Client: Here is the target, a phospholipid transport system transporter-binding protein from Gammaproteobacteria, or possibly one domain of it: MSERFTLEHRSDTQARVCGRIDVDNAARALAAGEPLSVARGRLEIDLKDLQSADSVTLAVLLAWSARARRSGGELVYRDVSPRLRSIAHLSDAEGLLGIESRDN

And here is the starting nanobody: EVQLVESGGRLVRTGGSLRLSCAASGSTISDYTVGWFRQAPGKEREVVALISSSGDDTWHADFVKGRFTISRDNAKNTVYLQMNSLKPEDTAVYYCAAATPYSDEMYWGQGTQVTVSS

In silico complex, binder last:
């Protein structure tokens, strides 16, 4: 039984992502970020239980972050997997995930 | 809830162009994140492109990057896939599907066949 994608709020400032983003849920995963916009605030999103680490997964996370910023808030990702870190590095997107950015 | 109907699929020559349409009824498409997907015979279904409800966020798979473009026209309650520089490998049934953050369901269209000949 494959794991399903879930996004769980732990508090007003903390959430957790579990499971896998794949073809069967990609549109739903992208949509799930729409309620995450935290005006003038920050939401930490724990990724330790996120099992997928591909370009679709990265695109979803980047879109969530961009939407939050357009609404005046910010998402901060925690526990980004080494594989997802590598894909973000190769795509020049580390700063957008809030990892280590040395420039823009 | 939302019903999706794809159209525009047909036979085209290699190098040709097509525009697929995903027309929504029963609800306004502006409330939905939409994706285009494809499945060729004997292969697994693949995500081709995604667009957020606002249209501000889009994504395209590497195998179509630079050739396909997803867009939306909320006034026409429709999402599009512009397909340029078509290759025989693009032959597949193309589906659109819609989702909201408030449901575990994705709402699928029935598909439209695209065939690219040599």
């Amino acid at each position: 039984m494959s794991e399903r994608f879930t996004l769980e709020h732990r508090s007003d400032t903390q959430a957790r992502v579990c499971g896998r983003i794949d073809v069967d849920n990609a549109a739903r995963a992208l949509a799930a970020g729409e309620p995450l916009s935290v005006a003038r605030g920050r939401l930490e999103i724990d990724l330790k239980d996120l099992q997928s680490a591909d370009s679709v997964t990265l695109a979803v996370l980047l879109a969530w972050s961009a939407r939050a910023r357009r609404s005046g808030g910010e998402l901060v990702y925690r526990d980004v997997s080494p594989r997802l870190r590598s894909i973000a590095h190769l795509s020049d997107a580390e700063g957008l995930l809030g990892i280590e950015s040395r420039d823009n | 809830e939302v019903q999706l109907v794809e159209s525009g699929g047909r036979l085209v020559r290699t190098g040709g162009s097509l525009r697929l349409s995903c027309a929504a009824s029963g609800s306004t498409i502006s409330d939905y994140t939409v994706g285009w997907f494809r499945q060729a015979p004997g292969k697994e279904r693949e995500v081709v492109a995604l667009i957020s409800s606002s249209g501000d966020d889009t994504w395209h798979a590497d195998f179509v990057k630079g050739r396909f473009t997803i867009s939306r026209d909320n006034a026409k309650n429709t999402v599009y896939l512009q397909m340029n520089s078509l290759k025989p490998e693009d032959t597949a049934v193309y589906y659109c599907a819609a989702a909201t953050p408030y449901s575990d369901e994705m709402y699928w269209g029935q598909g439209t066949q695209v065939t690219v000949s040599s």

Where do they meet?

Consultant: On a mostly helical face of the target, with each chain numbered sequentially. The binder's Thr33, Leu50, Trp59, Ala99 and Pro101 cover a nonpolar patch that includes target Ala27, Leu30, Ala31 and Ala59, while its framework gathers around target Val23. The target's Arg4, Asp24, Glu34 and Arg70 provide charged partners. All structures here, and all verdicts on stronger, weaker or unchanged binding, are computed rather than measured.

Client: What does the first round, Y102N in CDR3, do?

Consultant: It is expected to hurt badly. Binder Tyr102 has no steady contact with the target, yet with asparagine no reliable complex is predicted. The contacts don't explain why.

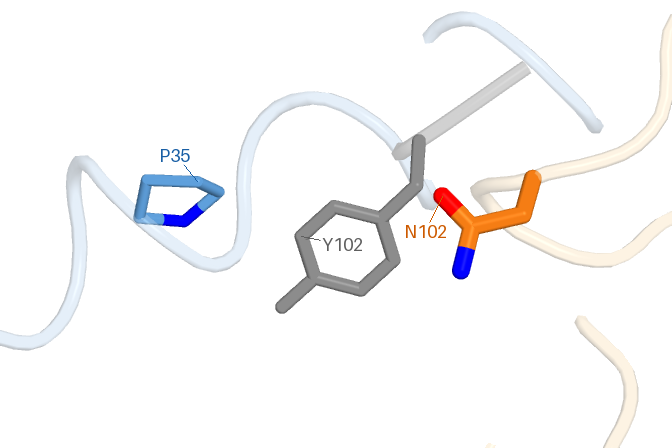
The Y102N edit near target Pro35, with the old side chain in gray, the new one in orange and the target in blue. In every panel, a dashed line is a polar contact in that particular model; the text counts only contacts that most of the models share.

Client: What about S54D in CDR2?

Consultant: That is expected to help, and the variant becomes the best design so far. Binder Ser54 has no regular partner, whereas aspartate forms a salt bridge with target Arg67. The bridge from binder Arg45 to target Asp24 is lost, but the new charge pair seems to outweigh it.

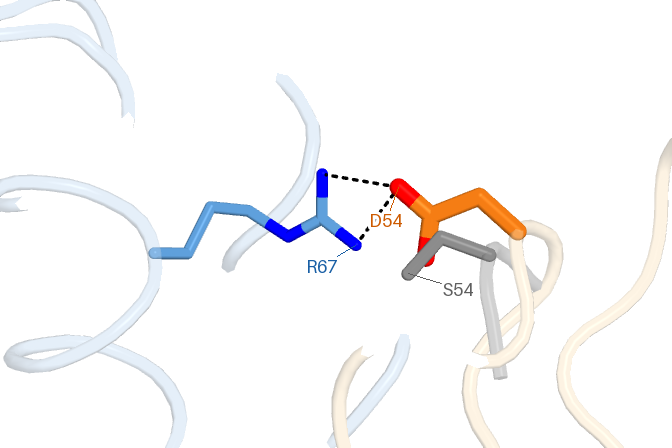
The S54D edit with target Arg67.

Client: With Asp54 carried forward, how does T33L in CDR1 fare?

Consultant: Expect it to hurt a great deal. Binder Thr33 nestles against target Ala27, Leu30 and Ala31 and hydrogen-bonds to Glu34. Leucine is larger and has no hydroxyl, and either difference could be why the variant has no convincing placement.

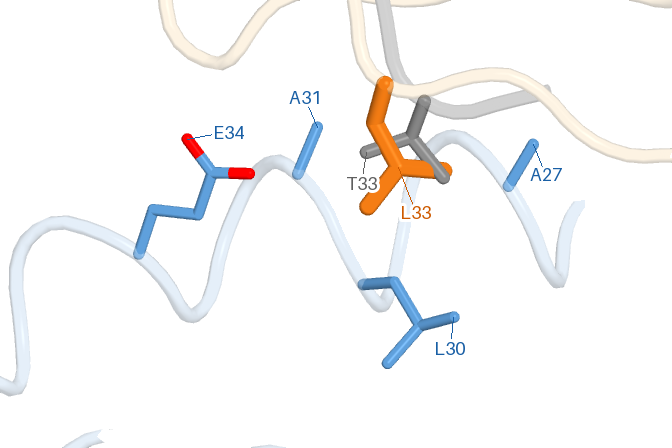
The T33L edit among target Ala27, Leu30, Ala31 and Glu34.

Client: And D54A, back in CDR2?

Consultant: This is expected to hurt severely. Alanine cannot keep the salt bridge to target Arg67, and the modelled complex becomes uncertain. That supports the idea that negative charge is what makes binder Asp54 useful, and the aspartate stays.

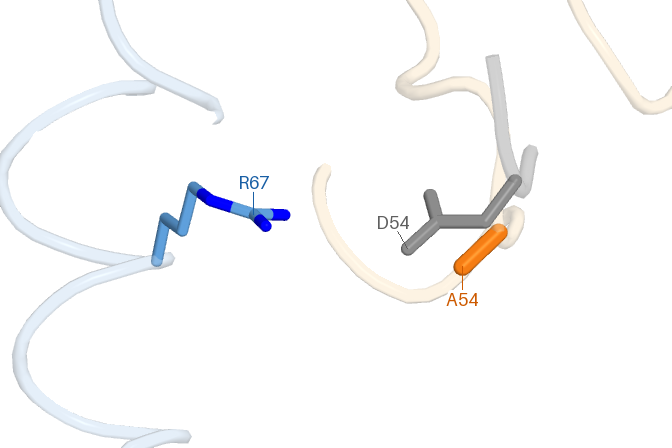
The D54A edit beside target Arg67.

Client: What comes of D104H in CDR3?

Consultant: It is expected to help, so His104 joins Asp54 in the best design so far. Binder Asp104, paired with target Arg4 at the start, bridges to Arg28 going into this round. Histidine only grazes those two arginines, and binder Met106 loses its contact with target Arg28. These thinner contacts offer no clear reason for the gain.

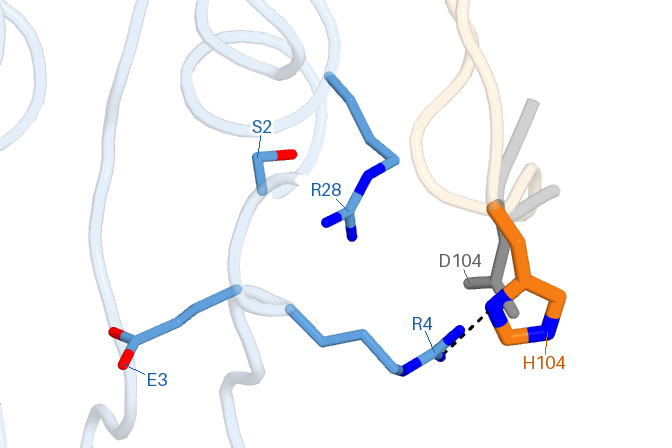
The D104H edit with target Ser2, Glu3, Arg4 and Arg28.

Client: How about P101R in the same loop?

Consultant: Arginine there is expected to hurt sharply. Binder Pro101 rests on target Ala31 and Pro35, and its replacement leaves no dependable binding arrangement. A long, positively charged side chain may be a poor match for that nonpolar spot.

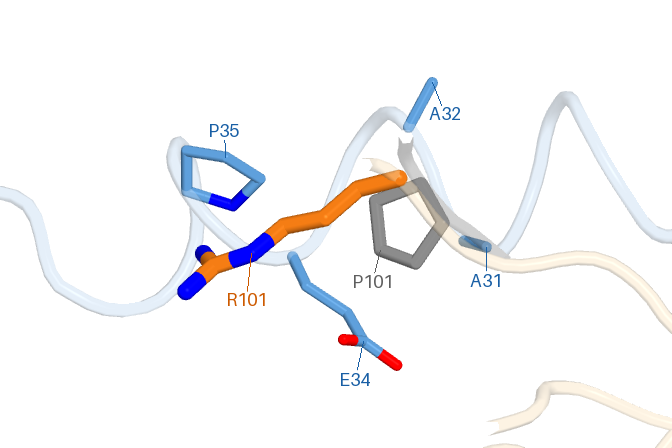
The P101R edit near target Ala31, Ala32, Glu34 and Pro35.

Client: And P101W?

Consultant: Predicted binding is about the same, so proline is retained. Tryptophan keeps the contacts with target Ala31 and Pro35 and also lies against Glu34, while binder Ser53 loses its backbone hydrogen bond to that glutamate. There seems to be room for a big ring, with the gain and loss perhaps cancelling.

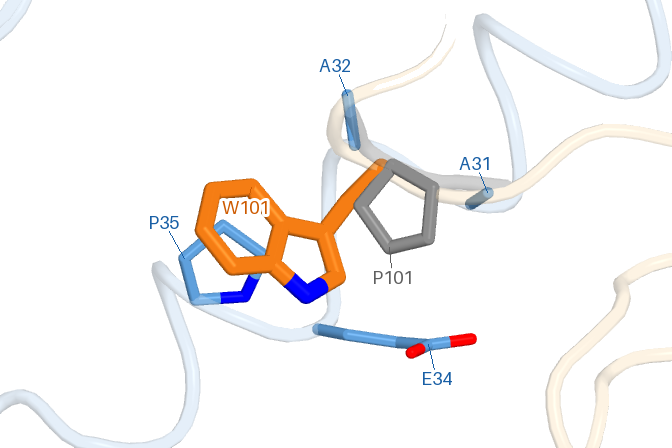
The P101W edit with target Ala31, Ala32, Glu34 and Pro35.

Client: What does S53P do in CDR2?

Consultant: It is expected to hurt heavily. Binder Ser53 hydrogen-bonds to target Glu34, including through the backbone. Proline has neither a hydroxyl nor a backbone NH, and it restricts the loop's shape, which may explain why no trustworthy complex emerges.

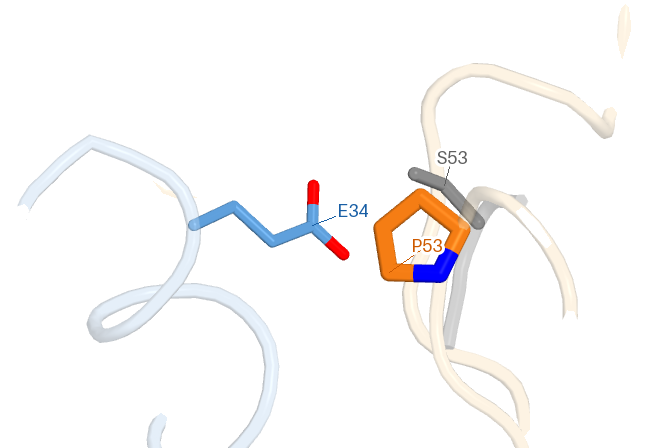
The S53P edit laid onto the earlier design's pose, beside target Glu34.

Client: Further along that loop, what about D57A?

Consultant: That edit is expected to hurt a lot. Binder Asp57 sits against target Ala63 and forms salt bridges with Arg67 and Arg70, whereas alanine merely brushes Ala63 and Arg70. Binder Asp56 picks up a bridge to target Arg70, and binder Met106 shifts from target Asp24 to Arg28, but apparently neither makes up for the missing charge.

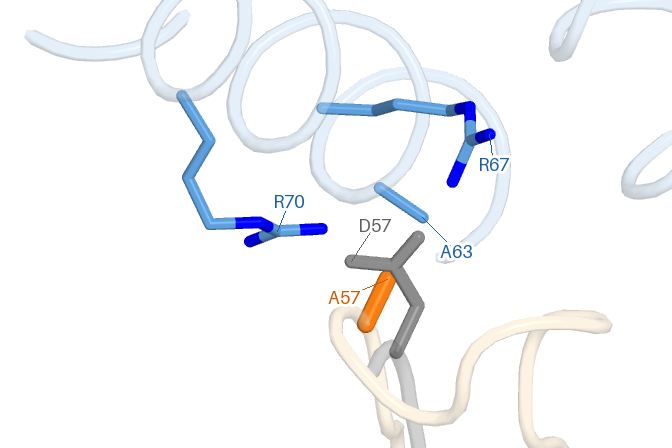
The D57A edit with target Ala63, Arg67 and Arg70.

Client: How does the round with T33M in CDR1 go?

Consultant: Methionine is expected to hurt greatly, and the binder can no longer be placed with confidence. Though flexible, it is longer than threonine and cannot replace the hydroxyl's bond to target Glu34. It may also crowd target Ala27, Leu30 and Ala31.

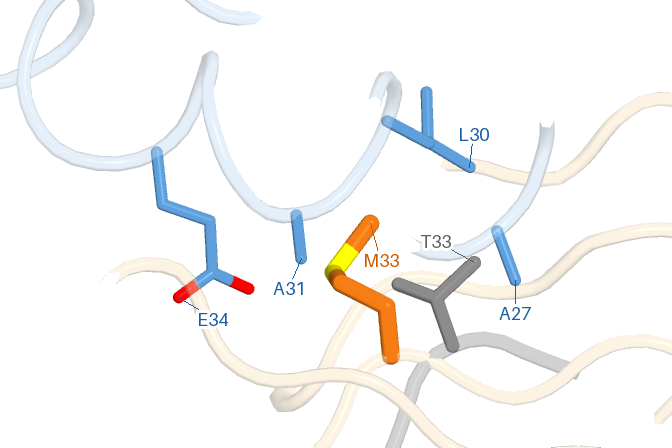
The T33M edit among target Ala27, Leu30, Ala31 and Glu34.

Client: And S52N in CDR2?

Consultant: It is expected to hurt badly. Binder Ser52 only skims target Leu30, Glu34 and Arg67, yet asparagine leaves the complex unresolved. Those light contacts say little, though the space may be too tight for an amide.

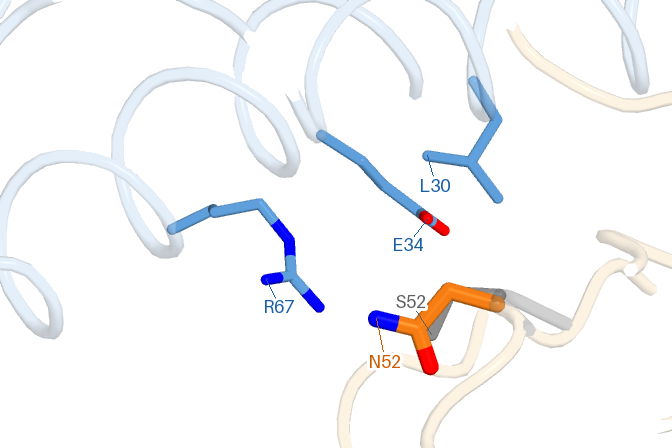
The S52N edit near target Leu30, Glu34 and Arg67.

Client: What happens with D57R?

Consultant: Expect this to hurt severely. Binder Asp57's attraction to target Arg67 and Arg70 would turn into repulsion, and no credible binding mode is predicted. Taken with the alanine result, that suggests this position needs its negative charge.

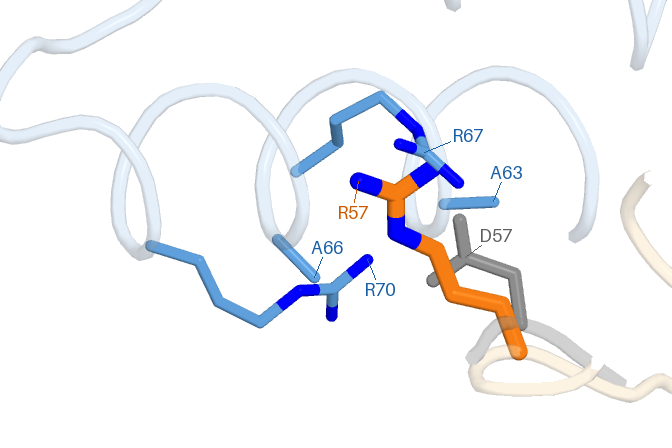
The D57R edit laid onto the earlier design's pose, with target Ala63, Ala66, Arg67 and Arg70.

Client: What about T33Y?

Consultant: Tyrosine is expected to hurt a great deal, and it yields no reliable complex. It does carry a hydroxyl, but at the end of a bulky ring, probably out of position for target Glu34. All three larger replacements for binder Thr33 fare poorly, which points to limited room against the target helix.

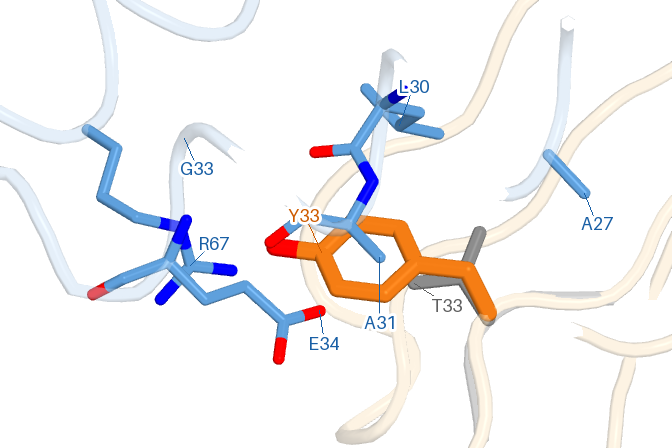
The T33Y edit laid onto the earlier design's pose, near target Ala27, Leu30, Ala31 and Glu34.

Client: And S53I in CDR2?

Consultant: This one is expected to hurt sharply. Isoleucine still touches target Glu34 but makes none of serine's hydrogen bonds. Binder Thr33 also loses its bond to that glutamate, binder Asp57 loses its bridge to target Arg67, and binder Met106 moves from target Asp24 to Arg28. Binder Ser53 seems to support a wider polar network that a nonpolar side chain cannot maintain.

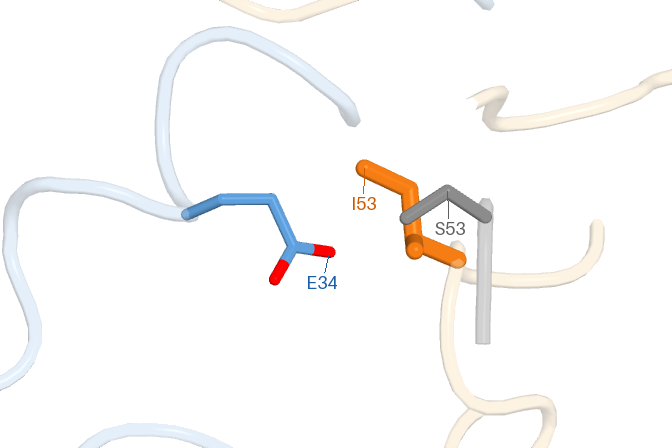
The S53I edit beside target Glu34.

Client: What does W59I do at the end of CDR2?

Consultant: It is expected to help, and Ile59 is carried forward in the best design so far. The binder's tryptophan lies on target Val56 and Ala59. Isoleucine keeps target Ala59 and trades Val56 for Leu30 and Val60. The compact, branched side chain probably fits more snugly among these aliphatic helix residues.

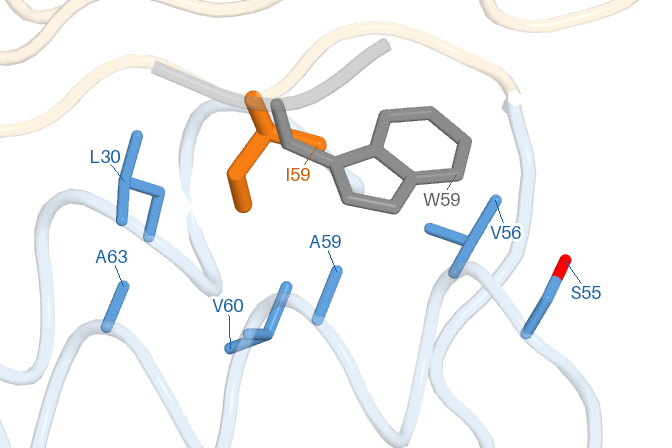
The W59I edit with target Leu30, Val56, Ala59 and Val60.

Client: On that background, how does T100E in CDR3 do?

Consultant: It is expected to hurt, so threonine stays. Binder Thr100 lightly touches target Arg28 and Ala31, while glutamate just grazes Ala31 and forms no salt bridge. The binder's Asp57, Ile59 and Tyr102 gain packing against target Arg67, Ala63 and Pro35 respectively, so the contacts don't readily explain the decline. An unpaired charge near the interface is one possible cost.

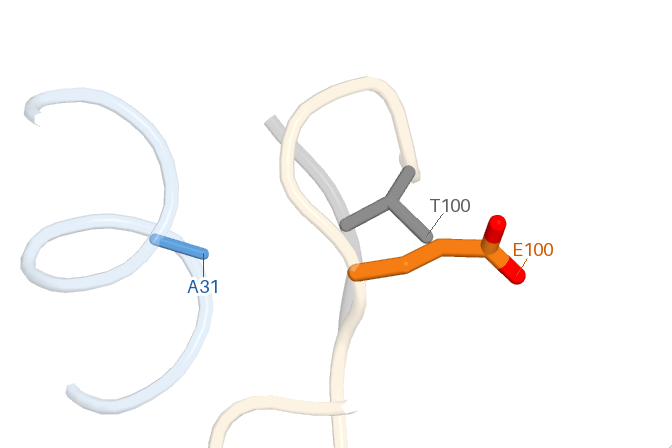
The T100E edit near target Ala31.

Client: What about P101L next door?

Consultant: Leucine is expected to hurt. In the best design so far, binder Pro101 lies against target Ala31, Glu34 and Pro35, whereas leucine meets Ala32 and Pro35. Binder Ile59 gains target Ala63, but losing target Ala31 may matter more.

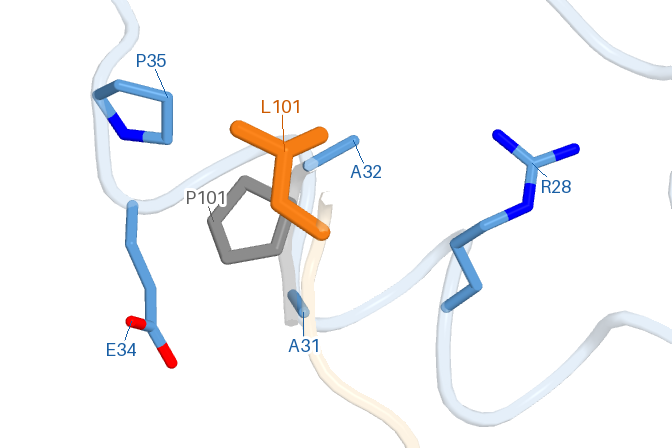
The P101L edit with target Arg28, Ala31, Ala32, Glu34 and Pro35.

Client: And P101H?

Consultant: It is expected to make little difference, and proline remains. Histidine gives up target Glu34 but holds Ala31 and Pro35, as tryptophan does. A ring covering those two residues may be what suits this position.

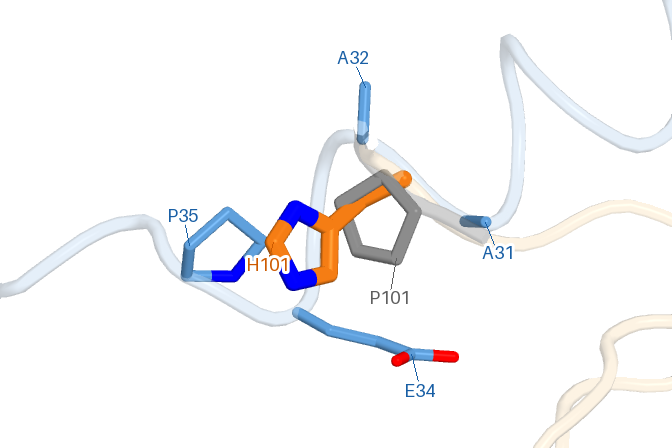
The P101H edit near target Ala31, Ala32, Glu34 and Pro35.

Client: How does A97M fare at the base of CDR3?

Consultant: It is expected to hurt heavily. Binder Ala97 makes only glancing contact with target Ala27, and with methionine the prediction finds no firm arrangement. The longer side chain may push against the target or disturb the binder's own loop.

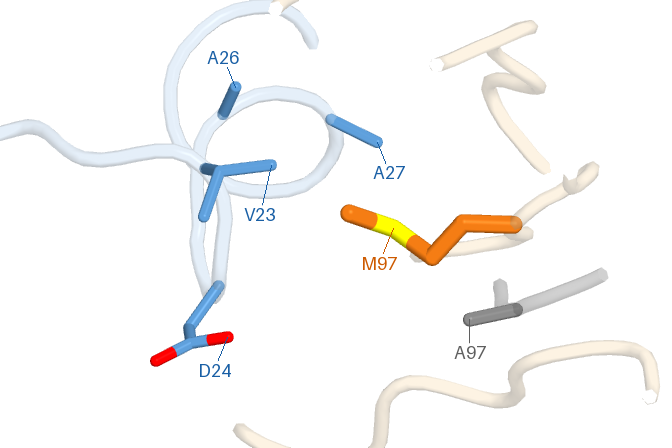
The A97M edit with target Val23, Asp24, Ala26 and Ala27.

Client: Which design comes out best overall?

Consultant: The one carrying S54D, D104H and W59I, which together are expected to help greatly compared with the start. Its interface is predicted with confidence, and its sequence is: EVQLVESGGRLVRTGGSLRLSCAASGSTISDYTVGWFRQAPGKEREVVALISSDGDDTIHADFVKGRFTISRDNAKNTVYLQMNSLKPEDTAVYYCAAATPYSHEMYWGQGTQVTVSS

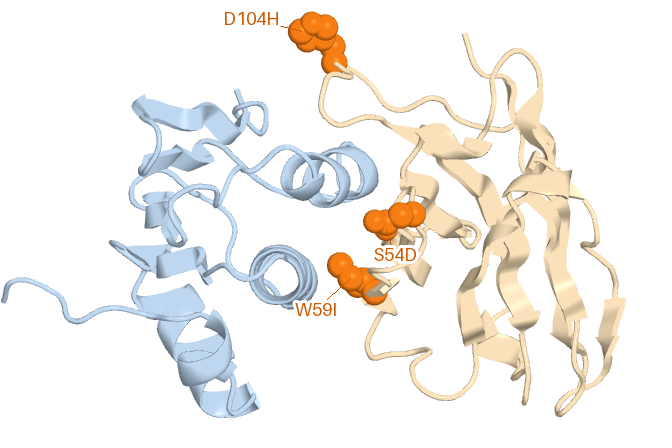
The whole final complex, with the target in pale blue, the binder in pale orange and the side chains from S54D, D104H and W59I as orange spheres.

Client: So what does this target want from a binder?

Consultant: The predictions favor negative charge at binder positions 54 and 57, facing target Arg67 and Arg70, and small hydroxyl-bearing residues, binder Thr33 and Ser53, bonded to target Glu34.

For the nonpolar surface, they favor a branched aliphatic side chain at binder position 59, against target Leu30, Ala59 and Val60. At binder position 101, proline or an aromatic ring suits target Ala31 and Pro35. Histidine is preferred to aspartate at binder position 104, where the final model shows a backbone hydrogen bond to target Arg4, though the cause of that preference is uncertain. The binder's Phe37, Arg45 and Val47 surround target Val23, and its Leu50, Ala99 and Met106 cover target Ala27, but no round tests alternatives there.

The predictions argue against enlarging binder positions 33, 52 or 97, giving up the hydrogen bonds at 53, or removing the charge at 54 or 57. They also disfavor glutamate at 100, arginine or leucine at 101, and asparagine at 102, so even a binder residue with little target contact may not be free to change.